A nanobody against a Nudix hydrolase domain-containing protein

The target is a Nudix hydrolase domain-containing protein from the Parcubacteria group.

Target sequence, numbered from its first residue: MENKVSAATFIIIRPDRTILMQKRDDGRGKKIPYPNKWCFPGGAKEDYDKNYVDCVIREAMEEYDLKLKKEDCRLIHVYSHDYTENDHVFLCQIDENQEPMIREGAGMEWMKINKIKKLGPGLAWVQNEIISELEKNLK

Starting nanobody sequence, numbered the same way: QVQLVESGGGLVQAGGSLRLSCAASGITDNILLMAWYRQDPGKQRALVARIVTPDSLKYDDSVKGRFTISRDNAKNTVHLQMNSLKPEDTAVYYCNARLFDTTEDYWGQGTQVTVSS

The predicted pose of the binder on its target:
């Protein structure tokens, strides 16, 4: 039996069209998937999340102290992979000059889409799956 | 329509304890988070403690190890257990809640905590 979780991914974009990317840590001595790779933020859906957009709102607050509005989050893709099922990918605009505060981790950076596309092997494999959908939604 | 009512404030000697409670009513959706803020005269409210889930807590550095936030979702209630109180903890303490359905913060009217030396 596979140990897959339902999850949501959220792509946070500012008015200057920069997108929040998070760098995964090195696992701190444990083997983890895609150590030191860039990815979009995300998290597992929990029972108290009524739906996937509520999962996004909760995870953004927990991980970054970011307030997201449901009306500013748009579903752009749904997919599954080895560790998740029905990963719902949202594009989330922030209307305020909010500065995220990350929990522990290797870091974060605001990137334009062209930089994200050039990350190549620096990008976690699962994140390559969503870049073409993201570009369609940026027009 | 959403109302937050704080209780448990008062006067206590340094080293003592208080337990603040806040009950939310008029709730039409799940509560995303509950929190306690403090306000000093002439300043903006500052976060003291926040709870999203029992595993997702945030504390101001000055209260870590002394204060404990907890939440009872069945009663829509948040508590702040305040131990080892210091005179510097003297302030008006406000309950805060945010629902999943709204981007606005809801606030109580505040409860005074006074810690004498």
């Amino acid at each position: 039996m596979e140990n897959k979780v339902s999850a949501a991914t959220f792509i946070i974009i500012r008015p200057d069209r920069t997108i929040l990317m998070q760098k995964r840590d090195d696992g701190r001595g444990k083997k983890i998937p895609y150590p030191n790779k860039w990815c979009f933020p995300g998290g597992a859906k929990e029972d108290y999340d009524k739906n996937y957009v509520d999962c996004v709102i909760r995870e953004a607050m927990e991980e970054y102290d970011l307030k997201l509005k449901k009306e500013d989050c748009r579903l752009i893709h749904v997919y599954s992979h080895d560790y998740t099922e029905n990963d719902h990918v949202f594009l989330c605009q922030i209307d305020e000059n909010q500065e995220p505060m990350i929990r522990e981790g290797a870091g974060m950076e605001w990137m334009k889409i062209n930089k994200i596309k050039k990350l190549g092997p620096g990008l976690a494999w699962v994140q390559n799956e969503i870049i073409s959908e993201l570009e369609k939604n940026l027009k | 329509q959403v109302q937050l009512v704080e209780s448990g404030g008062g006067l206590v000697q340094a080293g003592g304890s208080l337990r603040l409670s806040c009950a939310a009513s008029g709730i039409t959706d799940n509560i995303l988070l509950m929190a306690w803020y403090r306000q000093d005269p002439g300043k903006q409210r500052a976060l003291v403690a926040r709870i999203v889930t029992p595993d997702s807590l945030k504390y101001d550095d000055s209260v870590k190890g002394r204060f404990t936030i907890s939440r009872d979702n069945a009663k829509n209630t948040v508590h702040l257990q305040m131990n080892s109180l210091k005179p510097e903890d003297t302030a008006v303490y406000y309950c805060n809640a945010r629902l999943f359905d709204t981007t606005e913060d809801y606030w109580g009217q505040g409860t005074q905590v006074t810690v004498s030396s």

Every structure and every binding outcome described here is computed, and none has been measured.

Candidate 1. Three changes are made to the starting design, the first incumbent: T53I/S56R/R98F. T53 and S56 sit in CDR2, where T53 rests against the target's Y48 and S56 against its E62. R98, in CDR3, lies on the target's K67, a residue of the same charge. The combination is predicted to stabilize the complex, and it becomes the incumbent. I53 keeps the contact with Y48, R56 now lies along the target's R103 despite the like charge, and F98 covers K67. P54 of the binder also reaches Y48, while V52 loses its contact with R58. One likely contribution is that phenylalanine at 98 ends the repulsion between R98 and K67, but the three changes came together and none can be credited alone.

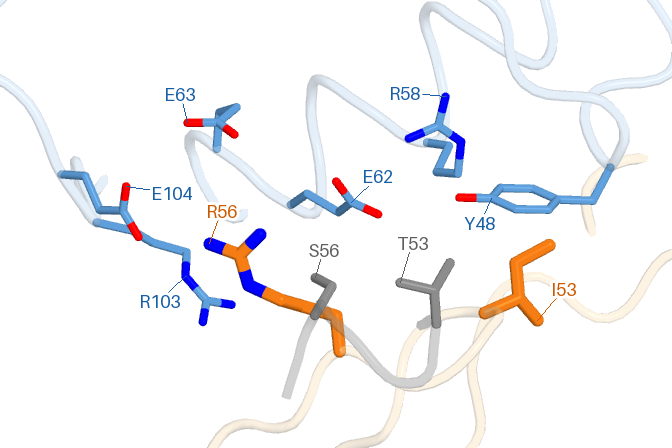
Close-up of T53I and S56R near the target's Y48, R58, E62, E63, R103 and E104, with the old side chains in gray, the new ones in orange and the target's residues in blue. These views use one predicted model apiece and draw its polar contacts as dashes; the text goes by what most predictions agree on, which may be fewer bonds.

Candidate 2. Two CDR1 changes are tried together, N30M/L32F. In the incumbent, N30 hydrogen-bonds to the target's K50, and L32 sits against I57 and R58 on a target helix. The modelled interaction gets far weaker, and the incumbent stays. The prediction settles on no reliable arrangement of the two proteins, so there are no new contacts to read. Methionine cannot replace the hydrogen bond of the asparagine side chain, which may be part of the loss; the share due to L32F is unknown.

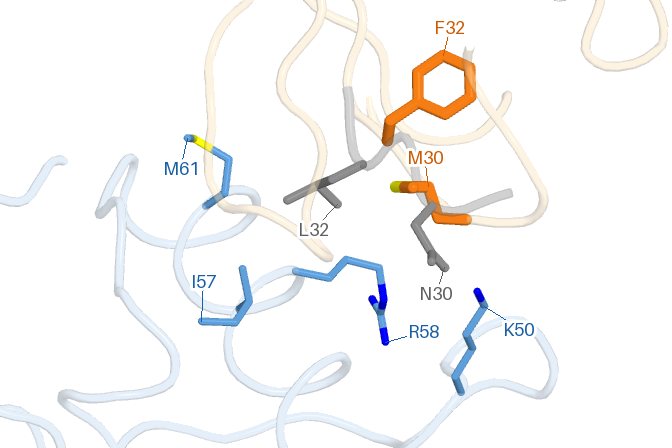
Close-up of L32F and N30M near the target's K50, I57, R58 and M61.

Candidate 3. The next pair, R50L/T103S, joins a CDR2 change to a CDR3 change. R50 forms a salt bridge with the target's D65, though it also lies near the positive R103. T103 of the binder touches I57, K69 and K70. This candidate scores far below the incumbent, which is kept. Again the model gives no trustworthy placement. Leucine has no charge to offer D65, a probable reason for at least some of the fall, although T103S was changed at the same time.

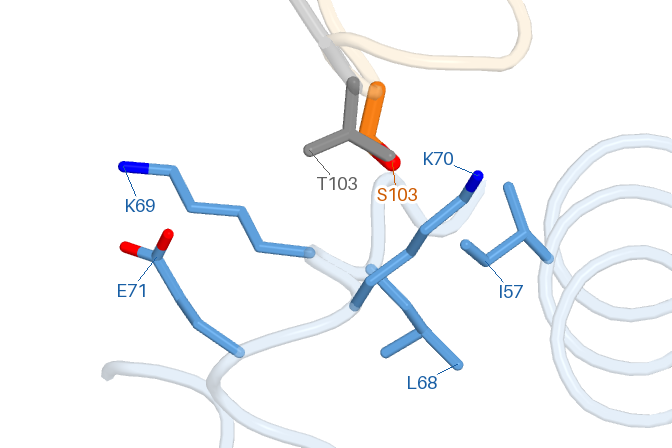
Close-up of T103S near the target's I57, L68, K69, K70 and E71.

Candidate 4. A single change, D105A, tests the end of CDR3. D105 makes a salt bridge with K67, in a target loop. Removing it is predicted to destabilize the complex severely, and the incumbent is unchanged. No dependable pose remains. Because nothing else was altered, the loss belongs to this position: alanine is small and uncharged, so it presumably leaves K67 without its partner.

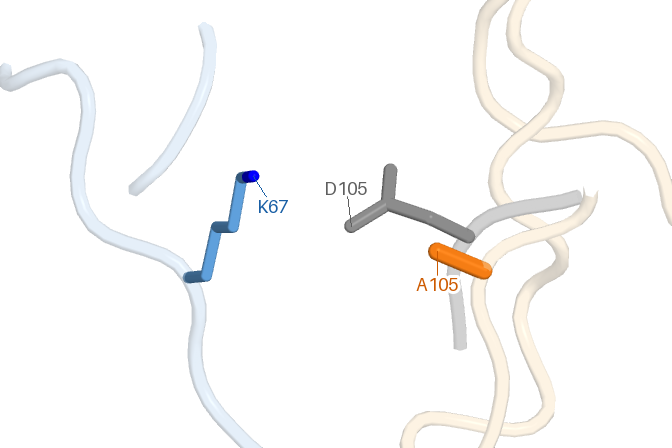
Close-up of D105A near the target's K67.

Candidate 5. Here L32F returns, this time with F100Y in CDR3. L32 still lies against I57 and R58. F100 touches D54, I57 and R58, and its backbone hydrogen-bonds to K70. The pair scores far below the incumbent, which carries on. The modelled complex loses its definition, and the contacts do not say which change matters more. Tyrosine adds a polar hydroxyl to an otherwise similar ring, and phenylalanine at 32 is bulkier than leucine; either may fit poorly.

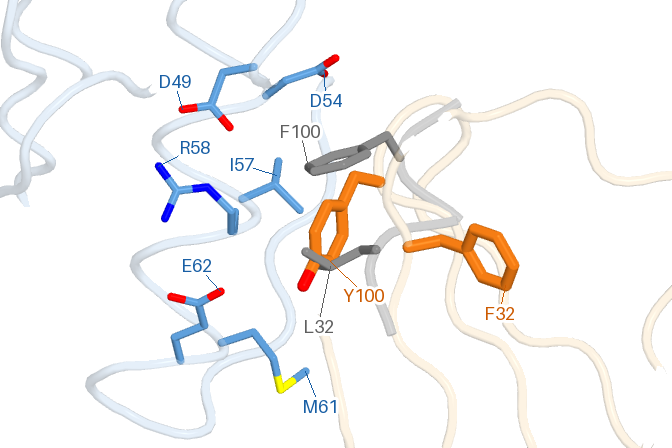
Close-up of F100Y and L32F near the target's D49, D54, I57, R58, M61 and E62.

Candidate 6. V52I is made alone in CDR2. V52 has only a marginal contact with M61 and E62 on a target helix. With isoleucine there, the modelled interaction gets stronger, and this candidate becomes the incumbent. I52 now makes a fuller contact with E62, and elsewhere D101 of the binder gains a salt bridge with the target's K50. The slightly larger aliphatic side chain probably covers more of the helix surface.

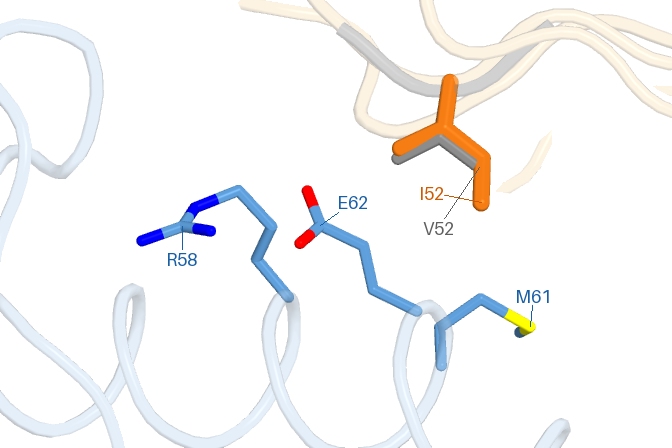
Close-up of V52I near the target's R58, M61 and E62.

Candidate 7. Position 105 is changed again, alone, by D105H. The aspartate is still in its salt bridge with K67. Histidine is predicted to destabilize the complex by a large margin, so the incumbent stands. The two proteins no longer dock in any convincing way. Histidine has size and polarity but no negative charge, which suggests that K67 needs an acid opposite it rather than just a side chain that fills space.

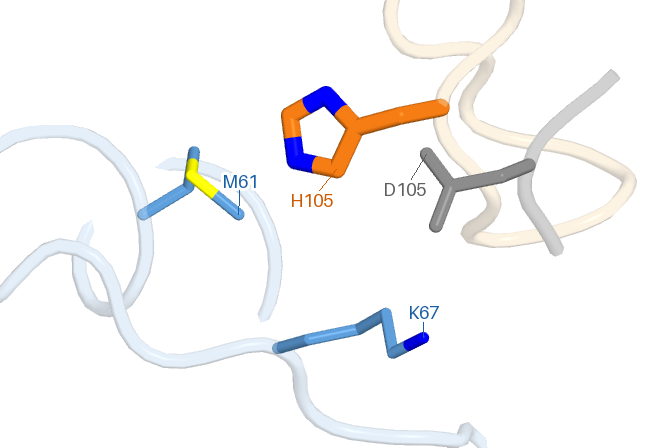
Close-up of D105H near the target's M61 and K67.

Candidate 8. Two CDR2 changes are combined, I52Y/R56N. Both incumbent residues lie against the target's E62. The outcome is a far weaker modelled interaction, and neither change is carried forward. No reliable contacts can be described for Y52 or N56. Asparagine gives up the positive charge that suits an acidic neighbor, a plausible cost, but the bulky tyrosine may be as much to blame.

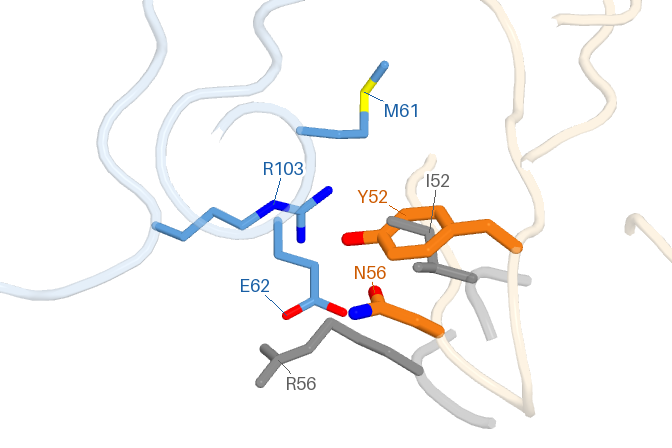
Close-up of I52Y and R56N near the target's M61, E62 and R103.

Candidate 9. R50E reverses the charge at the center of CDR2. R50 holds its salt bridge with D65 while sitting near the like-charged R103. On its own, this change scores far below the incumbent, which remains in place. The complex has no credible pose. Two acids, E50 and D65, would be expected to repel each other, and any attraction to R103 evidently does not make up for it in the prediction.

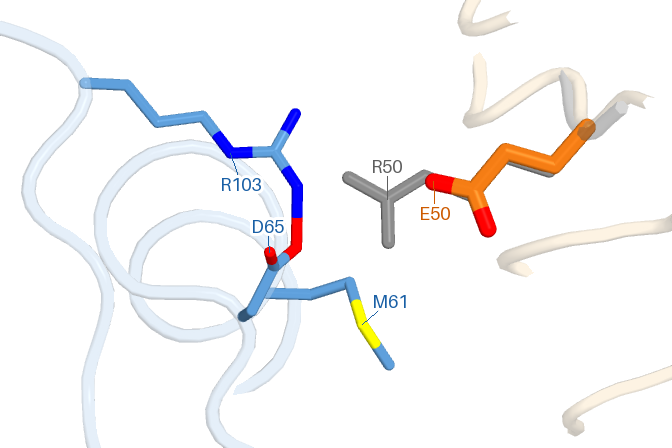
Close-up of R50E near the target's M61, D65 and R103.

Candidate 10. K58R in CDR2 is paired with T103S in CDR3. K58 has a salt bridge with D65 and lies near R103 of the target. T103 of the binder touches I57 and K69, and its backbone hydrogen-bonds to K69. The candidate is predicted to bind less well than the incumbent, a plain loss rather than a collapse, and is dropped. R58 keeps both the salt bridge and the nearby like charge. S103 still touches K69 and its side chain hydrogen-bonds to the backbone of L68, but the contact with I57 is gone, as is the backbone hydrogen bond from F100 to K70. Serine lacks threonine's methyl group, which may explain the lost contact with I57.

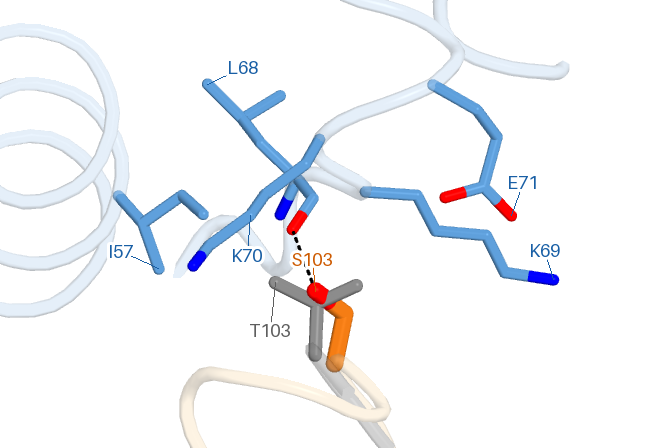
Close-up of T103S near the target's I57, L68, K69, K70 and E71.

Candidate 11. Three changes arrive together: R50Y/I53L/T103F. R50 pairs with D65, I53 rests on Y48, and T103 touches I57 and K69 while its backbone hydrogen-bonds to K69. The modelled interaction is far weaker, and the incumbent is retained. No settled interface survives for comparison. Tyrosine, like the leucine tried earlier, has no positive charge for D65, a likely factor; the effects of I53L and T103F cannot be separated from it.

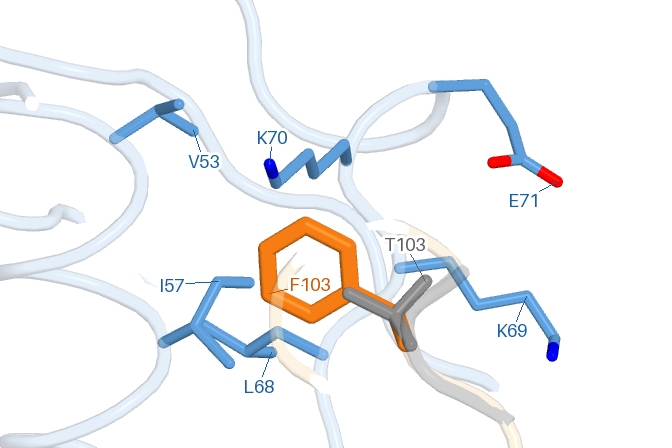
Close-up of T103F, laid onto the earlier design's pose, near the target's V53, I57, L68, K69, K70 and E71.

Candidate 12. I52R/F98D puts a charge in place of each of two hydrophobic residues. I52 lies against E62, and F98 touches M61 and K67. Together they are predicted to destabilize the complex heavily, and the incumbent holds. The prediction offers no firm pose. On paper each new charge has an opposite partner nearby, so charge matching alone does not predict this result; losing nonpolar surface beside M61 may matter more.

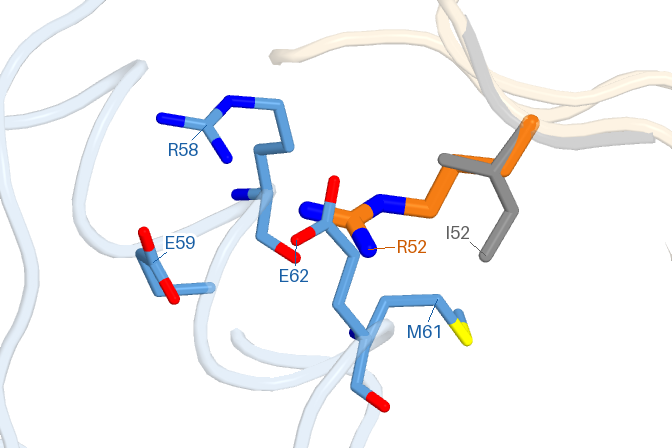
Close-up of I52R, laid onto the earlier design's pose, near the target's R58, E59, M61 and E62.

Candidate 13. Two CDR3 residues become asparagine in F100N/T103N. F100 sits against D54 and R58, with its backbone hydrogen-bonded to K70. T103 touches I57 and K69, with its own backbone bonded to K69. This candidate falls far below the incumbent, which is kept. The interface is no longer defined in the model. Asparagine at 100 replaces a broad aromatic ring with a small polar group, a probable weakness, though T103N shares the result.

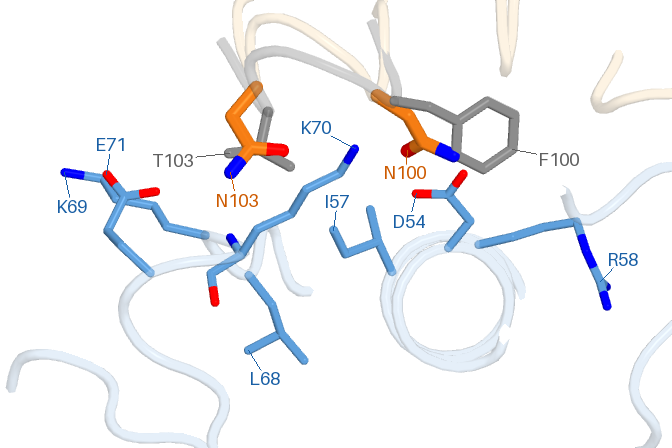
Close-up of T103N and F100N near the target's D54, I57, R58, L68, K69, K70 and E71.

Candidate 14. I52L/P54S alters two nearby CDR2 positions. I52 lies against E62, and P54 against Y48. The pair scores above the incumbent and replaces it. L52 now touches M61 as well as E62, while S54 gives up Y48 for a side-chain hydrogen bond to E62. Elsewhere, N30's side chain hydrogen-bonds to the backbone of Y48, and E104 of the binder forms a salt bridge with K69. A small polar serine suits a charged glutamate, which may help, but the gain belongs to the pair.

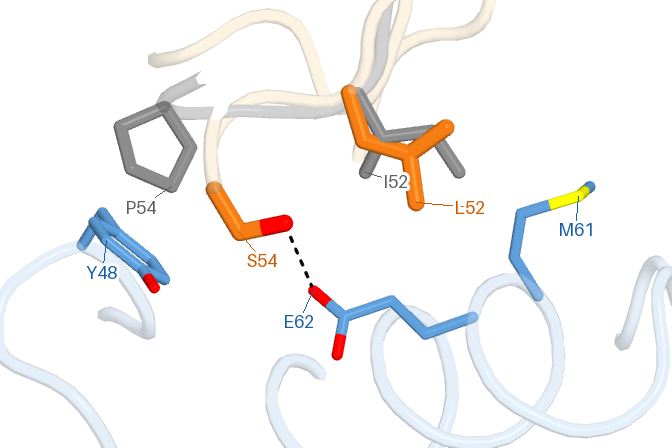
Close-up of I52L and P54S near the target's Y48, M61 and E62.

Candidate 15. The three changes are R56I/K58R/D105N. R56 lies on E62 and forms a salt bridge with E63, K58 pairs with D65, and D105 pairs with K67. The modelled interaction becomes far weaker, and the incumbent is not replaced. Here the contacts can still be read: I56 stays on E62, R58 keeps its salt bridge, and N105 hydrogen-bonds to K67. Lost are the salt bridges to E63 and K67, along with E104's to K69 and the hydrogen bond from T103's side chain to the backbone of K70. Replacing two charged side chains with neutral ones is the likeliest cause, with no way to divide it between them.

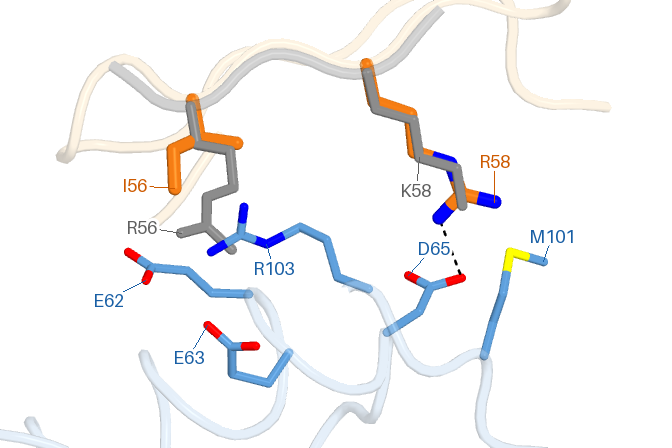
Close-up of R56I and K58R near the target's E62, E63, D65, M101 and R103.

The overall best is candidate 14, which is predicted to bind far better than the starting design. It carries V52L, T53I, P54S, S56R and R98F.

Final nanobody sequence: QVQLVESGGGLVQAGGSLRLSCAASGITDNILLMAWYRQDPGKQRALVARILISDRLKYDDSVKGRFTISRDNAKNTVHLQMNSLKPEDTAVYYCNAFLFDTTEDYWGQGTQVTVSS

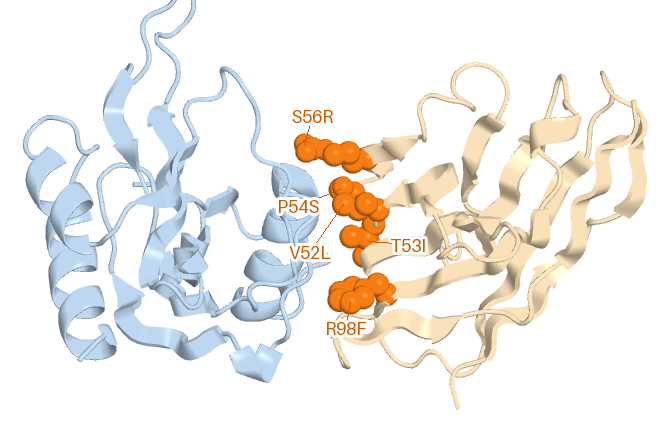
The whole final complex, with the target in pale blue, the binder in pale orange and the side chains that differ from the start as orange spheres.

What this target wants from a binder, as far as the predictions go, is charge in the right places around a hydrophobic core. The clearest cases are D105 and R50, since single changes isolate them. The predictions favor an acid at 105 facing K67, where neither alanine nor histidine serves, and a positive arginine at 50 facing D65, where glutamate fails. Position 52 favors a medium-sized aliphatic residue against M61 and E62: isoleucine improves on valine by itself, and leucine appears in the best design. Tyrosine and arginine there belong to poor candidates, each alongside another change.

The remaining lessons are less certain, because the changes came in groups. Arginine at 56 suits the acidic E62 and E63, and a positive residue at 58 keeps the contact with D65. Leucine at 32, phenylalanine at 98 and 100, and threonine at 103 are the safer choices beside the helix and the lysine-rich loop; the replacements tried for them in later candidates all accompany losses. Isoleucine at 53 and serine at 54 are part of the best design, but neither is proven alone. What the predictions advise against is removing or reversing a charge that already has a partner, and trading CDR3's hydrophobic contacts for small polar groups.